Binder substitutions against an ArsR family regulator

The target is an ArsR family transcriptional regulator from Acetobacteraceae.

Target sequence: MTDAPSPFTPAERELIRREFGRRFGQDPLLADGIFLRLWRAGPRAGQPKIPKAMEGLIARGLVAVSAEPPSILGTRAHFTPAGIEALRALLRDRRAMDPERHGHLRRELGLDPPDEDGAA

Starting minibinder: SFDEYINKVFNDIVDYAKAGKLSRKQIKNKIKAYKFYYKSLKDKKQRKLVKNLIKFLKELAKLVQ

Folding the sequences together gives this model.
Amino acid sequence: MTDAPSPFTPAERELIRREFGRRFGQDPLLADGIFLRLWRAGPRAGQPKIPKAMEGLIARGLVAVSAEPPSILGTRAHFTPAGIEALRALLRDRRAMDPERHGHLRRELGLDPPDEDGAA
Amino acid sequence: SFDEYINKVFNDIVDYAKAGKLSRKQIKNKIKAYKFYYKSLKDKKQRKLVKNLIKFLKELAKLVQ
Repeated sequence: MTDAPSPFTPAERELIRREFGRRFGQDPLLADGIFLRLWRAGPRAGQPKIPKAMEGLIARGLVAVSAEPPSILGTRAHFTPAGIEALRALLRDRRAMDPERHGHLRRELGLDPPDEDGAA
Repeated sequence: SFDEYINKVFNDIVDYAKAGKLSRKQIKNKIKAYKFYYKSLKDKKQRKLVKNLIKFLKELAKLVQ
């Protein structure tokens, strides 16, 4: 067991892995944020549906929900500057995430050189 | 519950729209189907939720082209 502080809980790391994993030939960007659905019925109708793991990130100021009014499809949450620094700290360890599925995050964060295809 | 049903219907439509799998023709067919369903409902809250869904679909149709 390590006593070193972790910037993210296991559930928060899983959320990041799920939302930003390469899929369908696409690399989801941190700059684009995490899409949030809206409740459409019930007592929370019109409010963003916040994943449980994201609640902790928001409470610690690492993620913020967009202040803009939602679109008809939903809204987005973004990592704050503090959240980006926490991600850099997490991803300095090359084994923290799968390089094939998540290596683009290191490039977006400046931990690795830009991809030549992405230089355009 | 009916709230859960409505939330699921919206979620499925949003998923298809984000994936580019929803054409304007498909949206118009859904509007027609939900208008018939709306007529069958008696509960005021249920009717309003389906009316909101129809309004959402009409707005979505404008965006998809």

All structures and binding outcomes described here are computed predictions, not measurements.

Q: Trial 1 makes p.Lys18Glu in the binder's first helix. The starting design has no reliable placement on the target, so Lys18 has no assignable contacts. What does reversing its charge do?

A: Expected affinity is about the same, and the starting design remains the current lead. The variant cannot be placed reliably either, so there are no contacts to interpret.

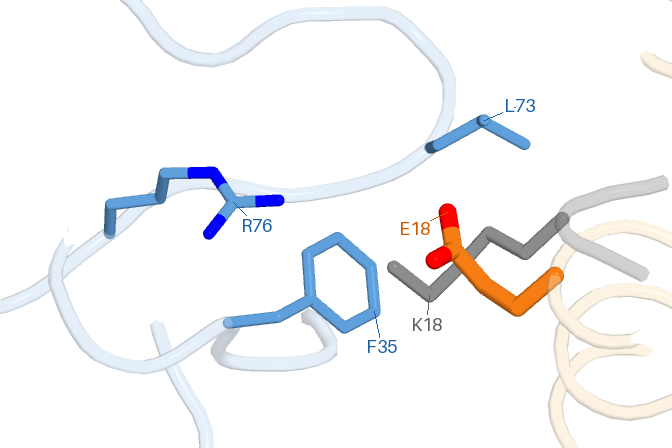
The p.Lys18Glu site, with the old side chain in gray, the new one in orange, and target Phe35, Leu73 and Arg76 in blue. Dashes in these pictures mark polar contacts in a single prediction; the text counts only contacts that most of the models share.

Q: Trial 2 makes p.Asn7Asp in the same helix, where the partners of Asn7 are likewise unknown. How does an acid compare with the amide?

A: It is expected to reduce affinity and is dropped. The binder still has no settled position, so contacts cannot explain the decline.

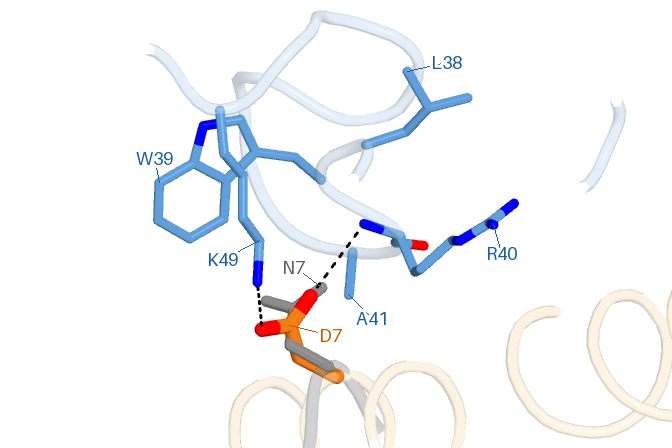
The p.Asn7Asp site with target Trp39, Arg40 and Ala41.

Q: Trial 3 makes p.Asn11Asp, one turn further along, again at a residue with no assignable contacts. How does the same exchange fare here?

A: It is expected to enhance affinity greatly, and the variant becomes the current lead. The binder now takes a defined position, with Asp11 lying against target Arg37 and forming a salt bridge to target Lys49. Since Asn and Asp are nearly the same size, the negative charge is probably what anchors the helix to this basic patch.

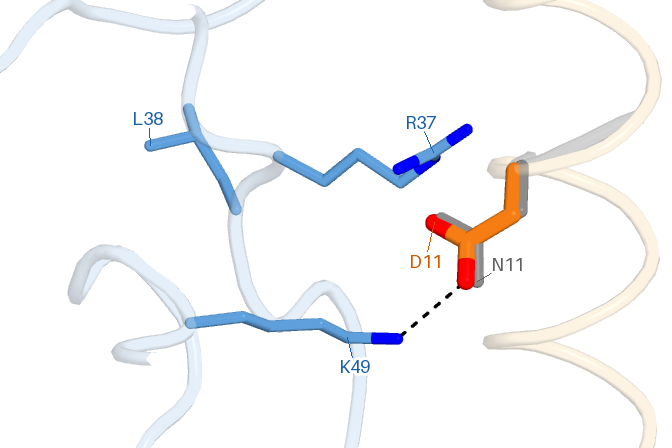
The p.Asn11Asp site with target Arg37, Leu38 and Lys49.

Q: Trial 4 makes p.Asp3Asn near the start of the first helix, where Asp3 rests against target Ala41. Does this charge matter?

A: Predicted affinity hardly moves, and the current lead stays. Asn3 keeps the Ala41 contact, and binder Phe56 gains one with target Leu73. Alanine offers no charge to pair with, which may explain why acid and amide serve equally.

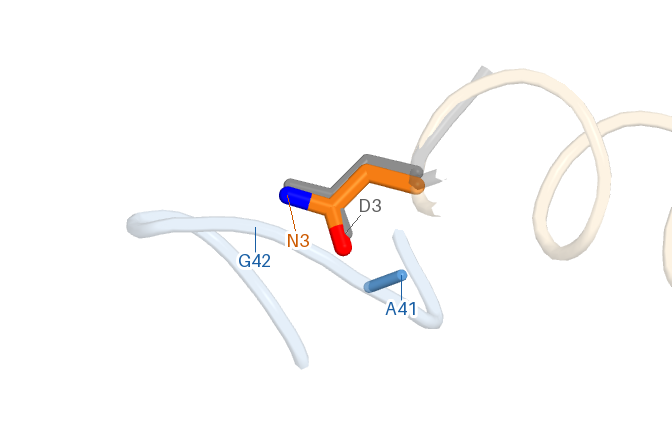
The p.Asp3Asn site with target Ala41 and Gly42.

Q: Trial 5 makes p.Asp11Met, replacing the acid that meets target Arg37 and Lys49 with a flexible, nonpolar side chain. What follows?

A: The substitution is expected to reduce affinity sharply, so Asp11 is retained. The binder loses its defined placement. Neither Met nor the original Asn can form a salt bridge, supporting the inference that this position needs a negative charge.

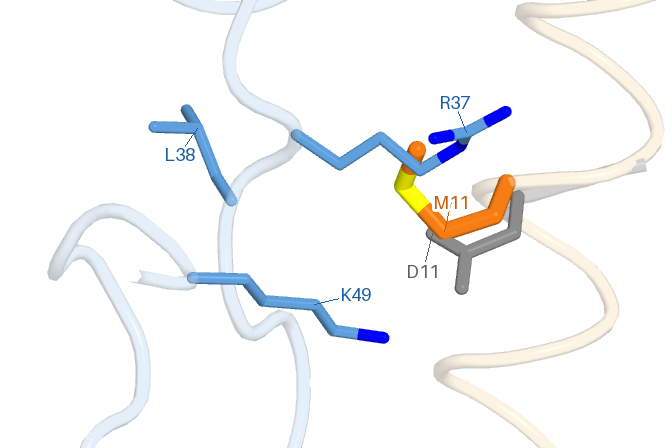
The p.Asp11Met variant laid onto the earlier design's pose, with target Arg37, Leu38 and Lys49.

Q: Trial 6 makes p.Lys18Ala. In the current lead, Lys18 touches target Phe35 and lies near the similarly charged target Arg76. What does trimming it do?

A: Reduced affinity is expected, and the substitution is discarded. Ala18 has no lasting contact with the target. Losing the long side chain's packing apparently costs more than any relief from charge repulsion returns.

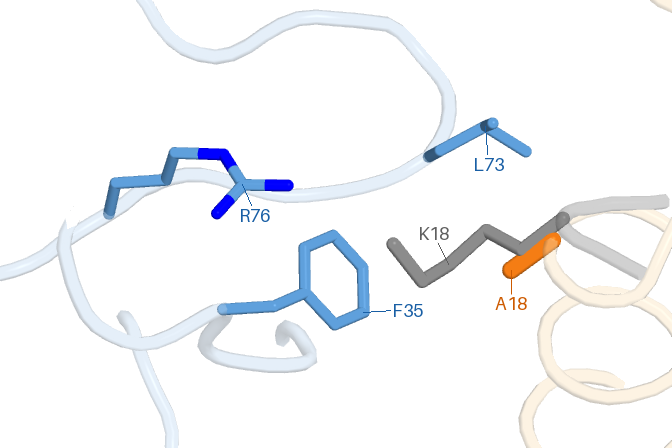
The p.Lys18Ala site with target Phe35, Leu73 and Arg76.

Q: Trial 7 makes p.Phe10Leu in the first helix, where Phe10 lies against target Arg40. How does leucine compare with the ring?

A: Leucine is expected to reduce affinity greatly, so Phe10 stays. The variant has no dependable binding position. A flat aromatic face can associate with arginine's charged group in a way leucine cannot, so hydrophobicity alone is probably insufficient here.

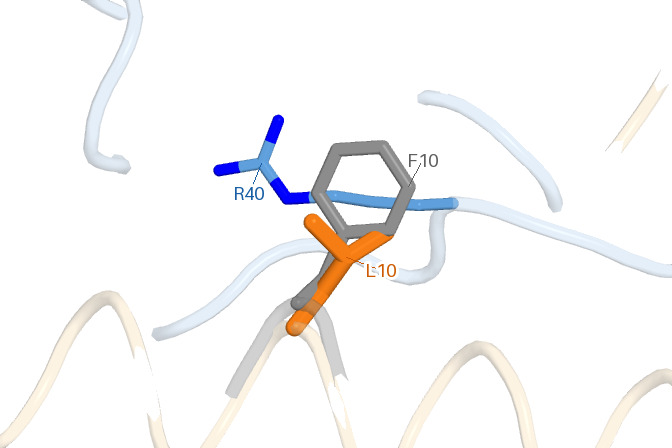
The p.Phe10Leu site with target Arg40.

Q: Trial 8 combines p.Phe10Leu with p.Leu49Met. Phe10 contacts target Arg40, while Leu49, in the binder's third helix, contacts target Ala41. What does the pair do?

A: A large reduction in affinity is expected, and neither substitution is kept. Again the binder cannot be placed with confidence. Leu10 had this effect alone, so Met49 evidently offers no rescue, though its own effect is unknown.

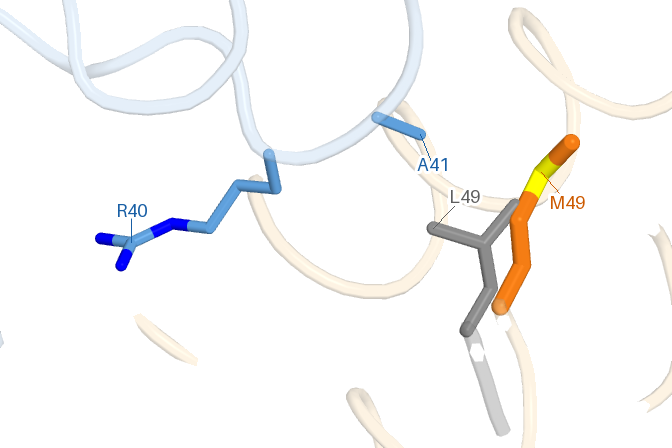
The p.Leu49Met site with target Arg40 and Ala41.

Q: Trial 9 makes p.Val14Phe in the first helix. Val14 touches target Phe35 and Leu73. What happens with a larger, aromatic side chain?

A: This is expected to enhance affinity, and Phe14 joins Asp11 in the current lead. The ring meets target Phe24 and Phe35. Binder Lys18 gains a salt bridge to target Glu19, contact with target Arg23 and a hydrogen bond between its backbone and that of target Phe24. Meanwhile, binder Ile6 and Asn7 lose packing against target Ala41, and Asn7 also against target Trp39. Filling the space by the two target rings plausibly outweighs those losses.

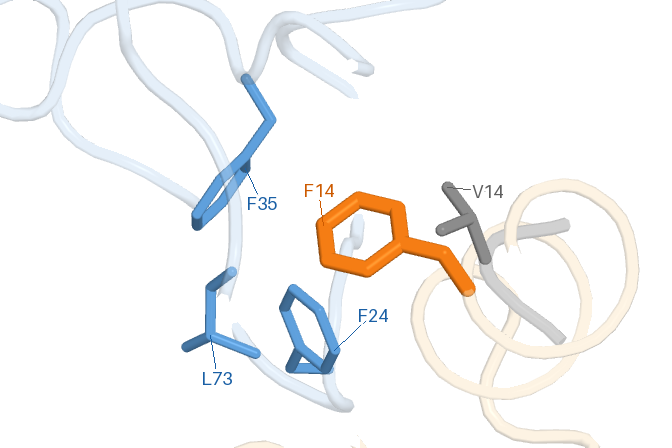
The p.Val14Phe site, with the old binder laid onto the new pose beside target Phe24, Phe35 and Leu73.

Q: Trial 10 makes p.Phe56Val in the third helix, where Phe56 covers target Ile72 and Leu73. How much does side-chain size matter here?

A: Affinity is expected to be essentially unchanged, and the current lead keeps Phe56. Val56 reaches only Ile72. Elsewhere, binder Phe14 loses target Phe24, while binder Asp3, Ile6 and Asn7 gain contacts on the target loop from Trp39 to Gly42. Such gains and losses may roughly cancel.

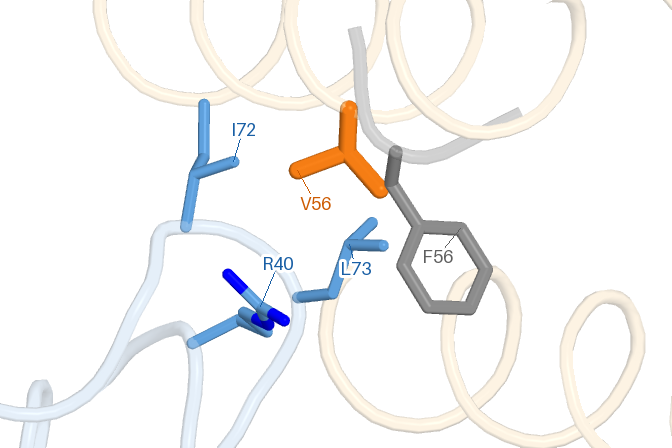
The p.Phe56Val site with target Arg40, Ile72 and Leu73.

Q: Trial 11 makes p.Ala17Phe in the first helix. Ala17 only grazes target Phe24. What does a ring do here?

A: It is expected to reduce affinity severely and is rejected. Phe17 finds no stable partner, binder Phe14 loses target Phe24, and binder Lys18 loses both its backbone bond to Phe24 and its contact with target Arg23. The added bulk probably prevents the helix from sitting close to this loop.

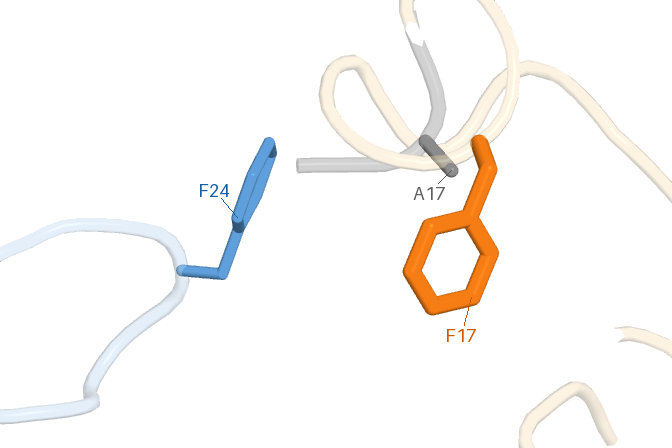
The p.Ala17Phe site with target Phe24.

Q: Trial 12 pairs p.Phe14Tyr with p.Leu60Lys. Phe14 contacts target Phe24 and Phe35, and third-helix Leu60 contacts target Phe24 and Leu73. How do more polar residues fare?

A: Together they are expected to reduce affinity, leaving the current lead in place. Tyr14 touches target Phe35 and Arg37 and hydrogen bonds to target Arg40 and the Leu73 backbone, while Lys60 merely brushes Leu73. Both positions lose target Phe24, as does the backbone bond from binder Lys18. Uncovering that ring may be the cost, but the two substitutions' effects cannot be separated.

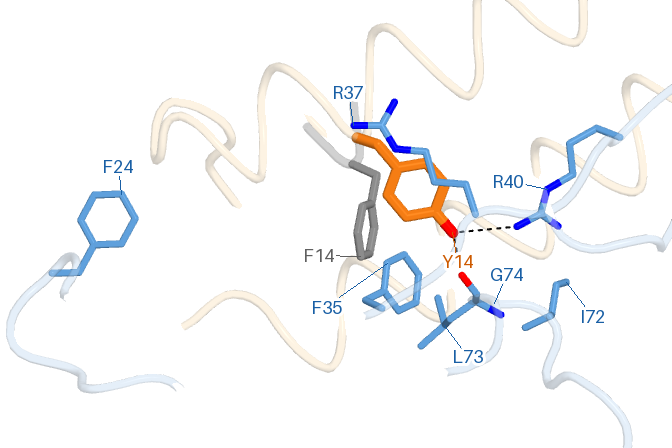
The p.Phe14Tyr site with target Phe24, Phe35, Arg37, Arg40 and Leu73.

Q: Trial 13 pairs p.Lys18Glu with p.Phe36Lys. Lys18 now forms a salt bridge with target Glu19 and contacts target Arg23 and Phe24. Phe36, in the binder's second helix, has no persistent target contact. What is the result?

A: The pair is expected to enhance affinity, and both enter the current lead. Glu18 keeps the packing and the backbone bond to Phe24, and forms salt bridges with target Arg23 and Arg37. Binder Phe14 gains target Arg37 and binder Phe56 gains target Arg40, while Lys36 remains unengaged. The new charge pairing is a likely contributor, although neither substitution is isolated here. Glu18 may have made no difference in trial 1 because that binder lacked Asp11 and Phe14 to position it.

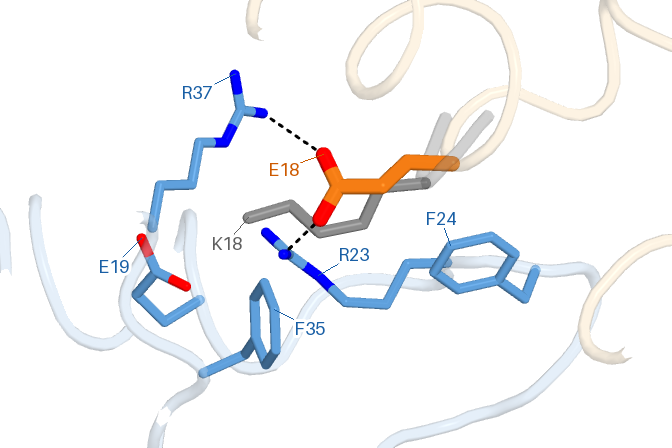
The p.Lys18Glu site with target Glu19, Arg23, Phe24 and Arg37.

Q: Trial 14 makes p.Phe14Ala, at the residue now touching target Phe24, Phe35 and Arg37. What happens with only a methyl group?

A: Expected affinity falls steeply, so Phe14 is kept. Ala14 touches only Phe35, the binder shifts, and its Glu18 loses the packing and salt bridge with target Arg23. Together with the valine comparison, this suggests that a large ring here holds neighboring contacts in register.

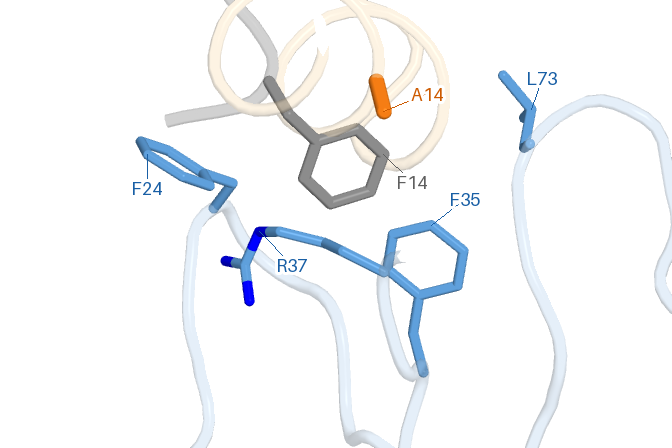
The p.Phe14Ala site with target Phe24, Phe35, Arg37 and Leu73.

Q: Trial 15 makes p.Asp15Leu in the first helix, where Asp15 forms a salt bridge with target Arg37. What does removing this acid do?

A: Little change in affinity is expected, and the current lead stands. Leu15 makes only glancing contact with Arg37, and binder Glu18 also loses its bridge to that residue. Binder Asp11 still contacts Arg37, which may make the extra charge pairs dispensable.

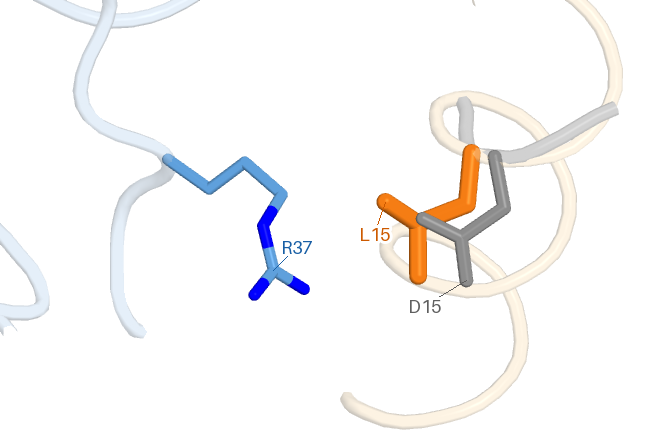
The p.Asp15Leu site with target Arg37.

Q: Trial 16 combines p.Asp3Pro and p.Ala17Leu at opposite ends of the first helix. Asp3 rests on target Ala41, and Ala17 on target Phe24. How does the combination fare?

A: It is expected to reduce affinity and is not carried forward. Pro3 touches target Ala41 and Gly42, and nearby binder residues gain packing on that loop. However, Leu17 holds no steady contact, binder Phe14 loses target Phe24, and binder Glu18 loses target Arg23. The resemblance to trial 11 suggests crowding at position 17, though proline may contribute.

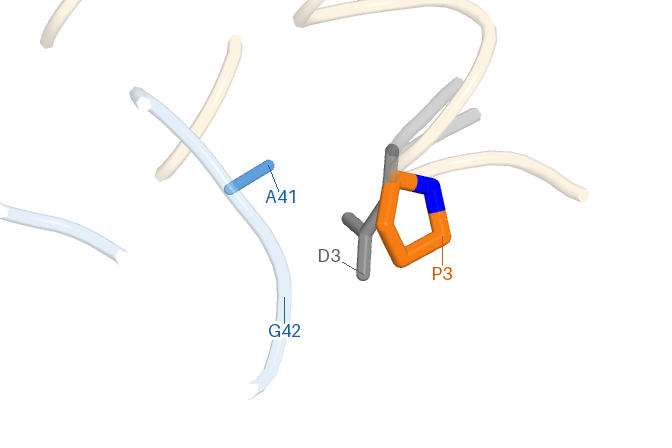
The p.Asp3Pro site with target Ala41 and Gly42.

Q: Trial 17 makes p.Asn7Phe. Asn7 hydrogen bonds to the backbone of target Arg40 and Ala41. What comes of exchanging its amide for a ring?

A: The exchange is expected to reduce affinity greatly, so Asn7 stays. Phe7 lies against both residues, but its ring cannot supply those bonds, and binder Asp3 and Leu49 lose target Ala41. Asp also fared worse here in the starting design, so the amide's ability to donate hydrogen bonds may be what matters.

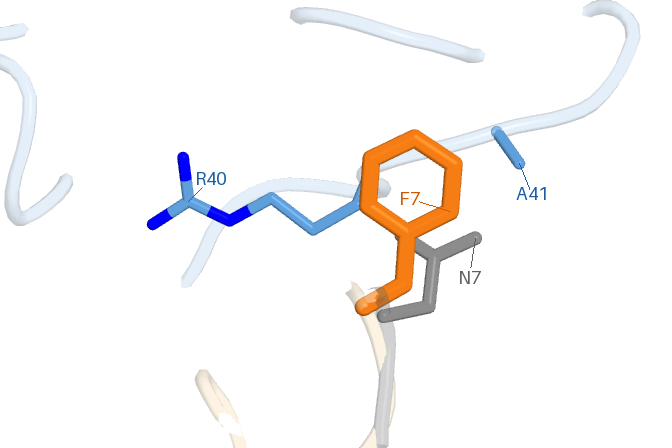
The p.Asn7Phe site, with the old binder laid onto the new pose beside target Arg40 and Ala41.

The best design overall comes from trial 13 and carries p.Asn11Asp, p.Val14Phe, p.Lys18Glu and p.Phe36Lys. Its interface is confidently modelled, and its expected affinity is far above that of the starting design.

Final sequence: SFDEYINKVFDDIFDYAEAGKLSRKQIKNKIKAYKKYYKSLKDKKQRKLVKNLIKFLKELAKLVQ

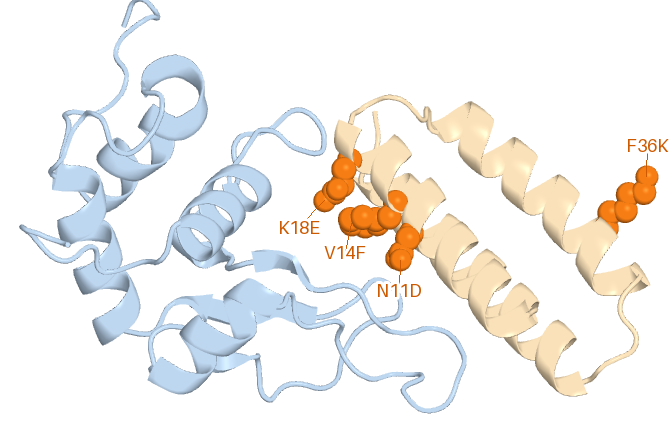
The whole final complex, with the target in pale blue, the binder in pale orange and side chains that differ from the start as orange spheres.

For this target, the predictions favor a first helix that combines acids with aromatic rings. The best supported binder residues are Asp11 for target Arg37 and Lys49, Phe10 for target Arg40, Phe14 for target Phe24 and Phe35, and Asn7 for the target backbone at Arg40 and Ala41. Binder position 17 is best kept small, while position 18 appears to suit a long side chain, with Glu reaching target Arg23 and Arg37. In the third helix, binder Phe56, Leu60 and Leu63 add nonpolar cover over target Phe24, Ile72 and Leu73, although Val is tolerated at 56. The binder's acids at 3 and 15 also appear replaceable.

The predictions disfavor a neutral residue at binder position 11, loss of the ring at 10 or 14, Asp or Phe at 7, bulk at 17 and Ala at 18. Adding polarity at 14 and 60 together is also best avoided, probably because it gives up the packing around target Phe24.